Student: The target is a DUF2808 domain-containing protein from Cyanobacteriota, with this sequence: MRKTAFICFSTVMVGFSLDVLPSLAQSFFSVPPVKINIHNPQFIEGRKNRTTISVVIPENAGASLRKIVLDQLPNIDTWDWGTQPPRVYTGLYSLRGKGRDGLATAELINDENTLMLSLDPAIDPGEQVNVVMRGFNPDASVYQWRTGLVPDGENPVTYQGPILRLNIYKYPHR

The starting design is an 81-residue minibinder: SPSPGAIIAGLRQLRVDIREFFENFPIERRQLIERLAAARALGGEGAQEAANLAEDLAELDANAGDEFTHLVRKRLRRIFQ

This is the structural model for those sequences.
């Protein structure tokens, strides 16, 4: 009896209460956006960069994309995403960012090892979104992130996506 | 607070990092200039690549001061944290 009541309170307090409170409406991707890529044409440590996160939202995703979360895995340095407002464009990724601007904006929040990008408006199924950030490359290493994609709607269920990877090198390795 | 020995070691490494920055920047810049010249020598077939390389060279030159400042600030922060 006491253990049952404690379990209910603990679940609600952890922030995963959506999974244990089935009477609540949930928003989720029926078909998750599994195509998530990161691009950085500058690979030398300490250089200013233009890093792009691209997400393909399938036509049958069942929800729009509201937020992208990247959690950096432990490393010798932390990725600097910069302080400038991100640029958002839709369409295929391009090196020079040639695509359809002005359809959405992104709010960048960076907390040590976690990047959060909130899209406004949320990006609809059938689109590819590209979010461009300008910062500095970290010290030479292999950098990795766990990805999370948050659907638009009430009580969203985050999709845990693939690990992303970027290599940064000392110059010159030759 | 860090020990005097740790501070001295950090400043010696910063001197190495600064030397590497100044040694590497002209090498990278020369390589871009050479690639740009090669793309221009192709004429119309190299025109898009030449335009892209010219932008890359301009960015390299424009960013050098910020990159140096970022290097020094980052290392000093680590030394005295």
């Amino acid at each position: 009896m006491r253990k049952t009541a404690f379990i209910c309170f603990s679940t609600v307090m952890v922030g995963f209460s959506l999974d244990v409170l089935p009477s609540l409406a949930q928003s989720f991707f029926s078909v998750p956006p599994v195509k998530i890529n990161i691009h950085n044409p500058q690979f030398i440590e300490g250089r200013k960069n233009r890093t792009t996160i691209s997400v393909v939202i399938p036509e049958n995703a069942g929800a729009s994309l509201r937020k992208i979360v990247l959690d950096q895995l432990p490393n010798i340095d932390t990725w600097d995403w910069g302080t400038q407002p991100p640029r958002v464009y839709t369409g295929l990724y391009s090196l020079r960012g040639k695509g359809r601007d002005g359809l959405a904006t992104a709010e960048l929040i960076n907390d040590e090892n976690t990047l959060m990008l909130s899209l406004d408006p949320a990006i609809d199924p059938g689109e590819q979104v590209n979010v461009v950030m300008r910062g500095f490359n970290p010290d030479a290493s292999v950098y990795q992130w766990r990805t999370g994609l948050v659907p638009d709607g009430e009580n969203p269920v985050t999709y845990q996506g693939p690990i992303l990877r970027l290599n940064i090198y000392k110059y010159p390795h030759r | 607070s860090p020990s005097p020995g740790a501070i001295i070691a950090g400043l010696r490494q910063l001197r190495v990092d600064i030397r590497e920055f100044f040694e590497n920047f002209p090498i990278e810049r020369r390589q871009l200039i050479e690639r740009l010249a090669a793309a221009r020598a192709l004429g119309g077939e190299g025109a898009q690549e030449a335009a892209n390389l010219a932008e890359d060279l301009a960015e390299l030159d424009a960013n050098a001061g910020d990159e140096f400042t970022h290097l020094v600030r980052k290392r000093l922060r680590r030394i005295f944290q």

How does it sit on the target?

Tutor: Mostly along its second helix, which lays acidic side chains against a basic surface. Binder E55 and D56 form salt bridges with target R96, E59 with target R50, D66 with target K48, and E67 with target R47. Further along, binder H70 rests on target F136, and then the charges reverse: binder K74, R75 and R78 face the target's acidic loop residues D77 and D139. From helix 1, N24 lies against target Y171 and E28 pairs with target R47.

These structures, and every shift in binding we discuss, are computed, not measured.

Student: What happens with D66N and E67I together, in helix 2?

Tutor: By the model, that variant is far less likely to bind than the start. N66 loses the salt bridge to target K48 and only grazes target F136. I67 still leans on target R47, but gives up the salt bridge to it and a hydrogen bond to the backbone of K48. Removing these polar links to a basic patch probably hurts, though neither change can be blamed alone.

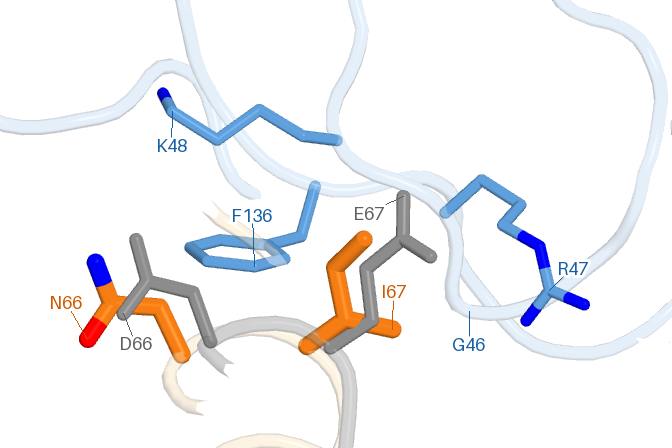
D66N and E67I beside target R47, K48 and F136, with old side chains in gray, new ones in orange and target residues in blue. The close-ups each come from a single predicted structure, whose polar contacts are dashed; the text follows the consensus of the predictions, so the two can differ.

Student: And K74R, toward the end of that helix?

Tutor: The model rates it less likely to bind. Lysine pairs with both target D77 and D139, whereas arginine keeps only D77. The charge is the same, so the bulkier tip may fit less well between these loops.

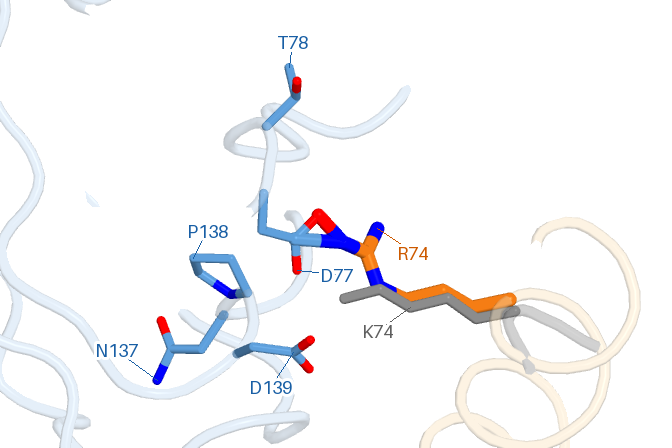
K74R with target D77, D139 and their neighbors.

Student: What about R75L, next door?

Tutor: Predicted binding is about the same. The arginine's salt bridge to target D139 goes, and leucine finds no lasting partner. That bridge seems dispensable, perhaps because binder K74 and R78 already engage the same aspartate.

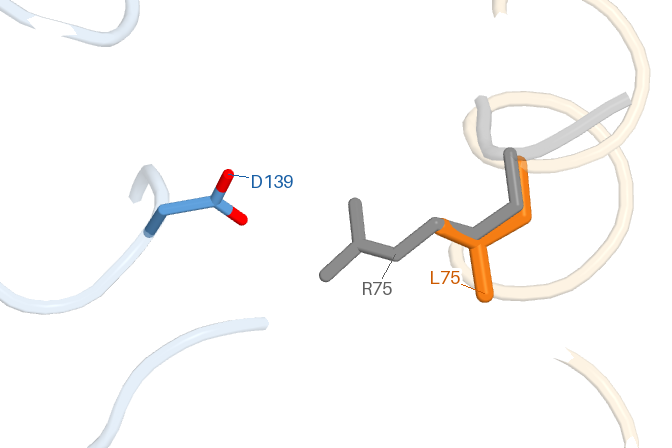
R75L with target D139.

Student: How does L60Q, in the middle of helix 2, fare?

Tutor: It makes no real difference in the model. Leucine only brushes target R47, and glutamine makes no consistent contact, so there appears to be little to lose here.

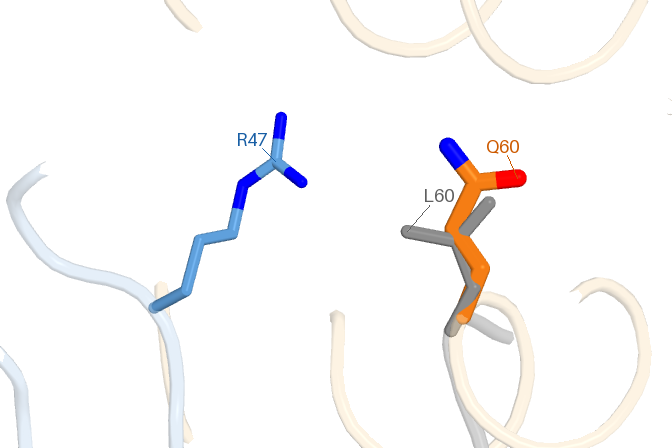
L60Q with target R47.

Student: And R19Q, in helix 1?

Tutor: The prediction again stays level. Neither side chain holds on to the target, which may be why removing the charge matters so little. The starting design remains the best design so far.

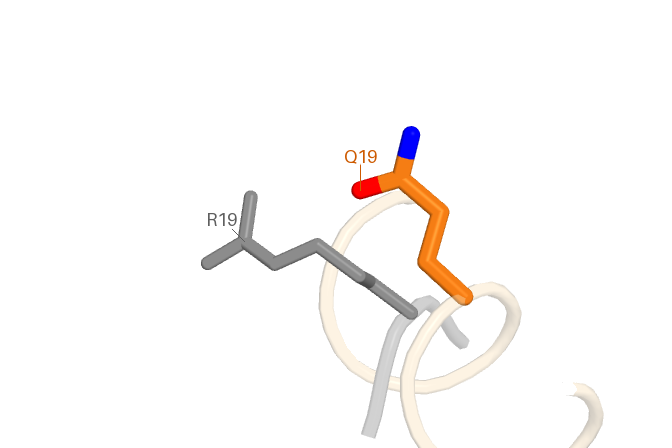
R19Q, with no target residue near enough to be drawn.

Student: What does E67S do in helix 2?

Tutor: It makes the design more likely to bind, by the model, and is carried forward. Serine gives up the salt bridge to target R47, but still sits against that residue and keeps the hydrogen bond to the backbone of target K48. Binder H70 also gains contact with target G46. A small polar side chain may let the helix settle against this strand while preserving the backbone bond, which the earlier isoleucine lacks.

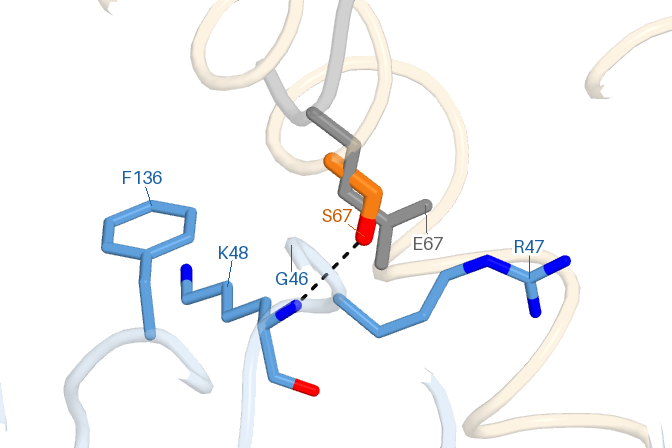
E67S with target G46, R47, K48 and F136.

Student: With S67 in place, what about D66E?

Tutor: The variant is about as likely to bind as the best design so far, by the model, so D66 stays. Either acid lies against target K48 and F136 and pairs with the lysine, so the extra length seems tolerated. A new contact between binder I27 and target H173 brings no evident benefit.

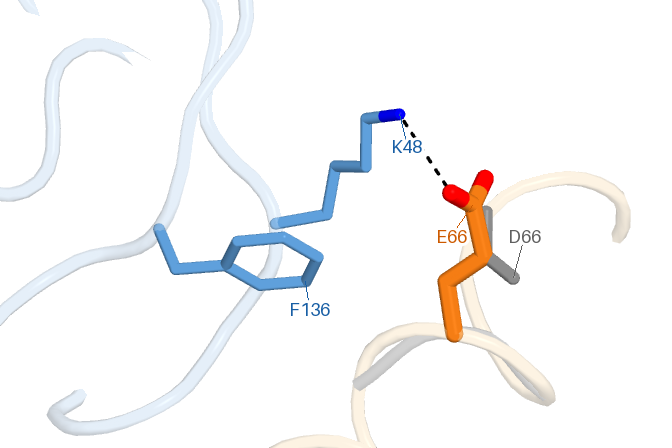
D66E with target K48 and F136.

Student: And N52D, earlier in helix 2?

Tutor: The computed outcome hardly moves, and N52 is retained. Asparagine rests against target R96, with a backbone hydrogen bond to it, while aspartate instead forms a salt bridge with target K98. It looks like an even trade along that basic loop.

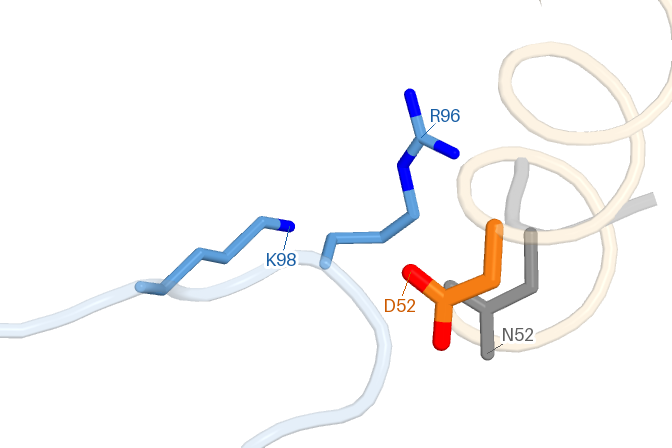
N52D with target R96 and K98.

Student: What comes of N24H, in helix 1?

Tutor: Binding becomes more likely in the model, so H24 joins S67 in the best design so far. Both old and new residues lie against target Y171, but histidine's flat ring may suit the tyrosine better than a small amide does. Binder E55 also gains a salt bridge with target K98, so the benefit need not be entirely local.

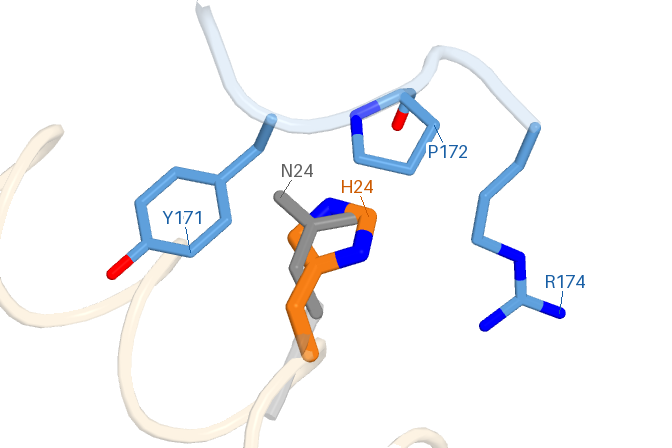
N24H with target Y171, P172 and R174.

Student: How about S67Y, back in helix 2?

Tutor: That variant comes out far less likely to bind, by the model. Tyrosine presses against target R47 and K48 but loses the hydrogen bond to the K48 backbone. Elsewhere, binder E55 parts from target K98, while binder R75 pairs with target D139. The large ring probably cannot place its hydroxyl where serine does, so offering more surface is no substitute.

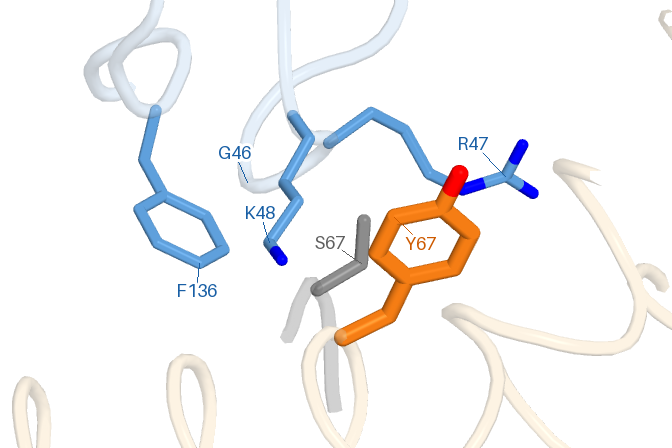
S67Y with target G46, R47, K48 and F136.

Student: And E59L, midway along the same helix?

Tutor: The predicted chance of binding falls steeply. In the best design so far, E59 forms salt bridges with target R50 and R134, while leucine merely skims R50. Binder N52 also loses its hydrogen bond to target R96, and E55 its bridge to target K98. The likely problem is a greasy side chain facing arginines that need a countercharge.

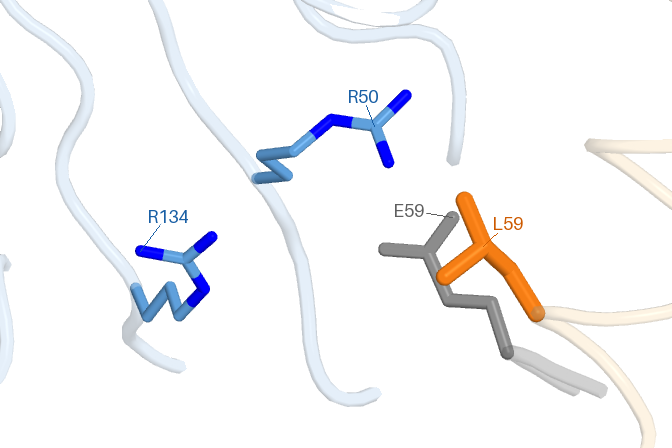
E59L with target R50 and R134.

Student: What about E20L in helix 1 together with N63D in helix 2?

Tutor: The model finds this variant more likely to bind, and both changes are kept alongside H24 and S67. L20 lies on target Y171 as the glutamate does, but offers the ring a more hydrophobic surface. D63 keeps the asparagine's contact with target K48 and adds a salt bridge to target R134. Either could help, and their shares cannot be separated.

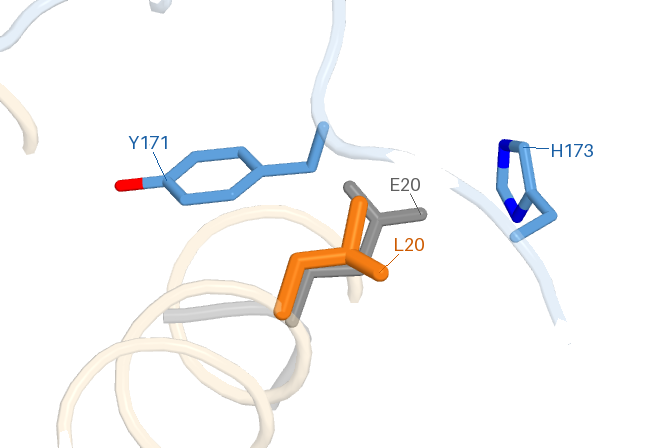
E20L with target Y171 and H173.

Student: How does H70N, in helix 2, compare with that design?

Tutor: It is about equally likely to bind, by the model, and H70 stays. Histidine rests on target G46 and F136. Asparagine keeps the F136 contact and hydrogen bonds to the G46 backbone, which may make up for the missing ring.

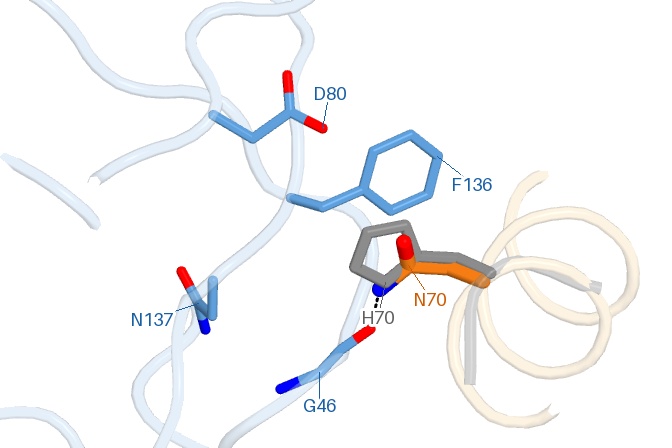
H70N with target G46, D80, F136 and N137.

Student: And E28K in helix 1, combined with D66E in helix 2?

Tutor: Together they leave the design far less likely to bind in the model. E28 pairs with target R47, whereas K28 loses that bridge and only grazes target Q42. E66 retains the aspartate's contacts with target K48 and F136. Since D66E alone is neutral in an earlier design, E28K is the probable cause, putting a positive charge near an arginine.

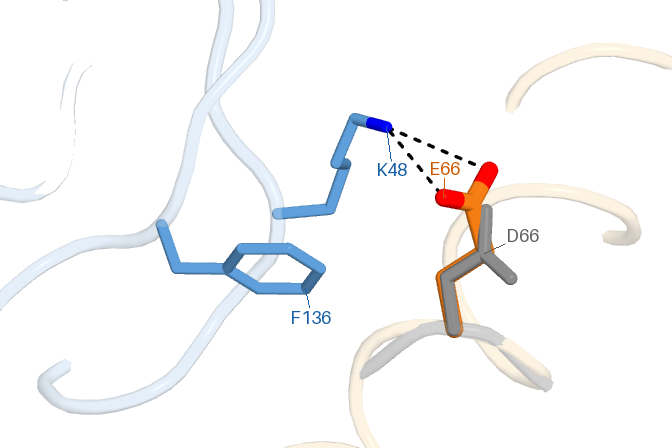
D66E with target K48 and F136.

Student: What does D56E do in helix 2?

Tutor: It lowers the modelled likelihood of binding. Aspartate forms a salt bridge with target R96, but glutamate makes only glancing contact with target L95 and R96, and binder N52 loses its backbone hydrogen bond there. New bridges from binder E59 to target R96 and binder R75 to target D139 apparently do not compensate. Unlike position 66, this site seems to need the shorter acid.

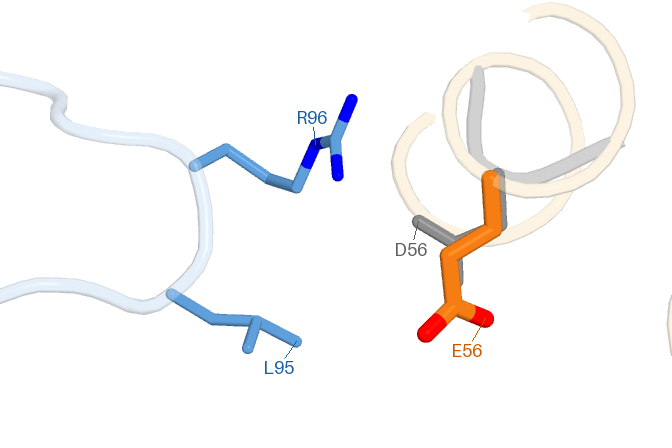
D56E with target L95 and R96.

Student: And L20I, in helix 1?

Tutor: The prediction is essentially unchanged, so L20 remains. Both isomers sit against target Y171, suggesting that the exact branching matters little.

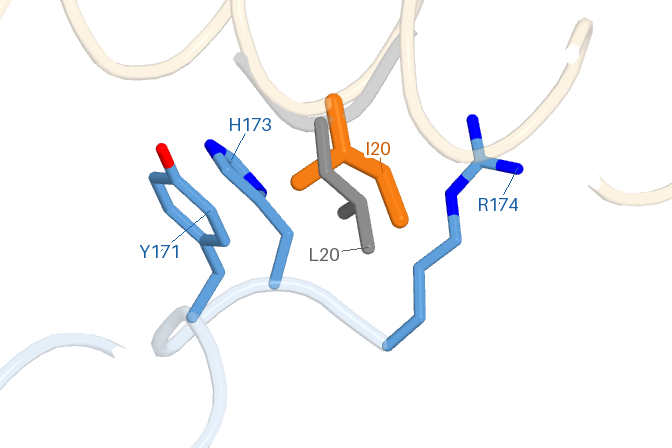
L20I with target Y171, H173 and R174.

Student: What about the same swap in helix 2, L60I?

Tutor: Binding is neither more nor less likely, by the model, and L60 stays. Leucine's faint touch on target R47 disappears with isoleucine, as it does with glutamine. This position seems peripheral to the interface.

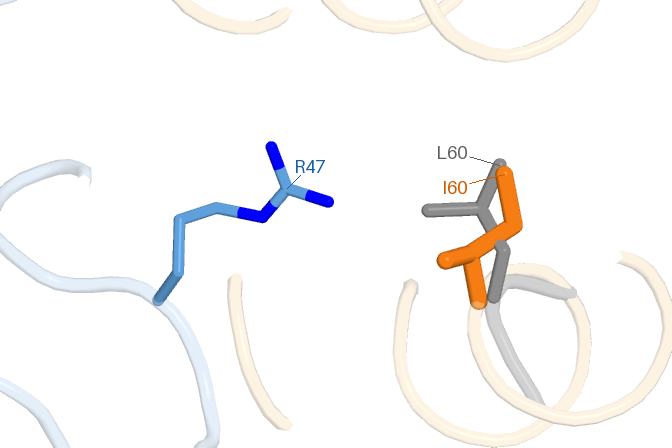
L60I with target R47.

Student: How does E28M, in helix 1, turn out?

Tutor: It is less likely to bind than the best design so far, by the model. Methionine lies against target R47 but cannot replace the glutamate's salt bridge. Taken with the lysine variant, this suggests that the negative charge is what counts at position 28.

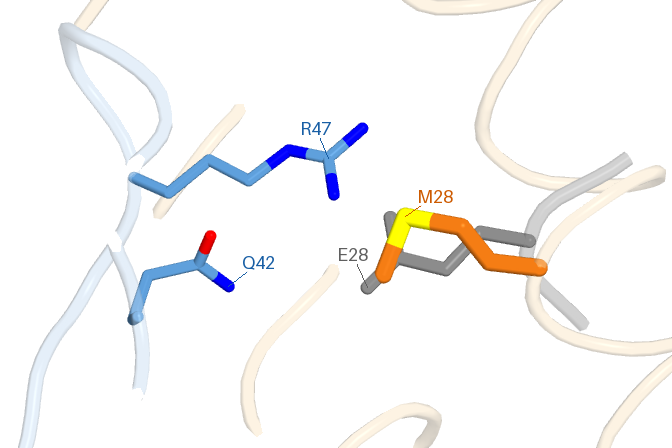
E28M with target Q42 and R47.

Student: Which design is best overall?

Tutor: The one carrying E20L, N24H, N63D and E67S. By the model it is far more likely to bind than the start, and its interface is predicted with confidence.

Its sequence is: SPSPGAIIAGLRQLRVDIRLFFEHFPIERRQLIERLAAARALGGEGAQEAANLAEDLAELDADAGDSFTHLVRKRLRRIFQ

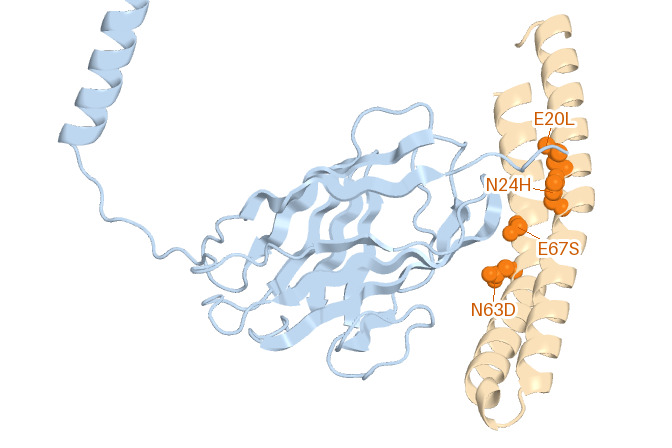
The whole final complex, with the target in pale blue, the binder in pale orange and side chains that differ from the start as orange spheres.

Student: So what does this target want from a binder?

Tutor: The predictions favor acids facing its basic surface. The clearest cases are binder E28 against target R47, the short D56 against target R96, and E59 against target R50 and R134. Binder D63 fits that pattern, though its own share is unknown, and either acid serves at 66 against target K48. Where the target turns acidic, at D77 and D139, lysine is preferred to arginine at binder position 74, with R78 pairing alongside it.

They also favor a small hydrogen-bonding serine at binder position 67, reaching the backbone of target K48, and histidine or asparagine at 70, against target F136. Target Y171 is well matched by a binder with histidine at 24 and leucine or isoleucine at 20. Binder positions 19, 52, 60 and 75 tolerate the changes tried.

The predictions argue against a bulky ring at 67, neutralizing 66 while making 67 hydrophobic, lengthening the acid at 56, and giving up the negative charge at 28 or 59.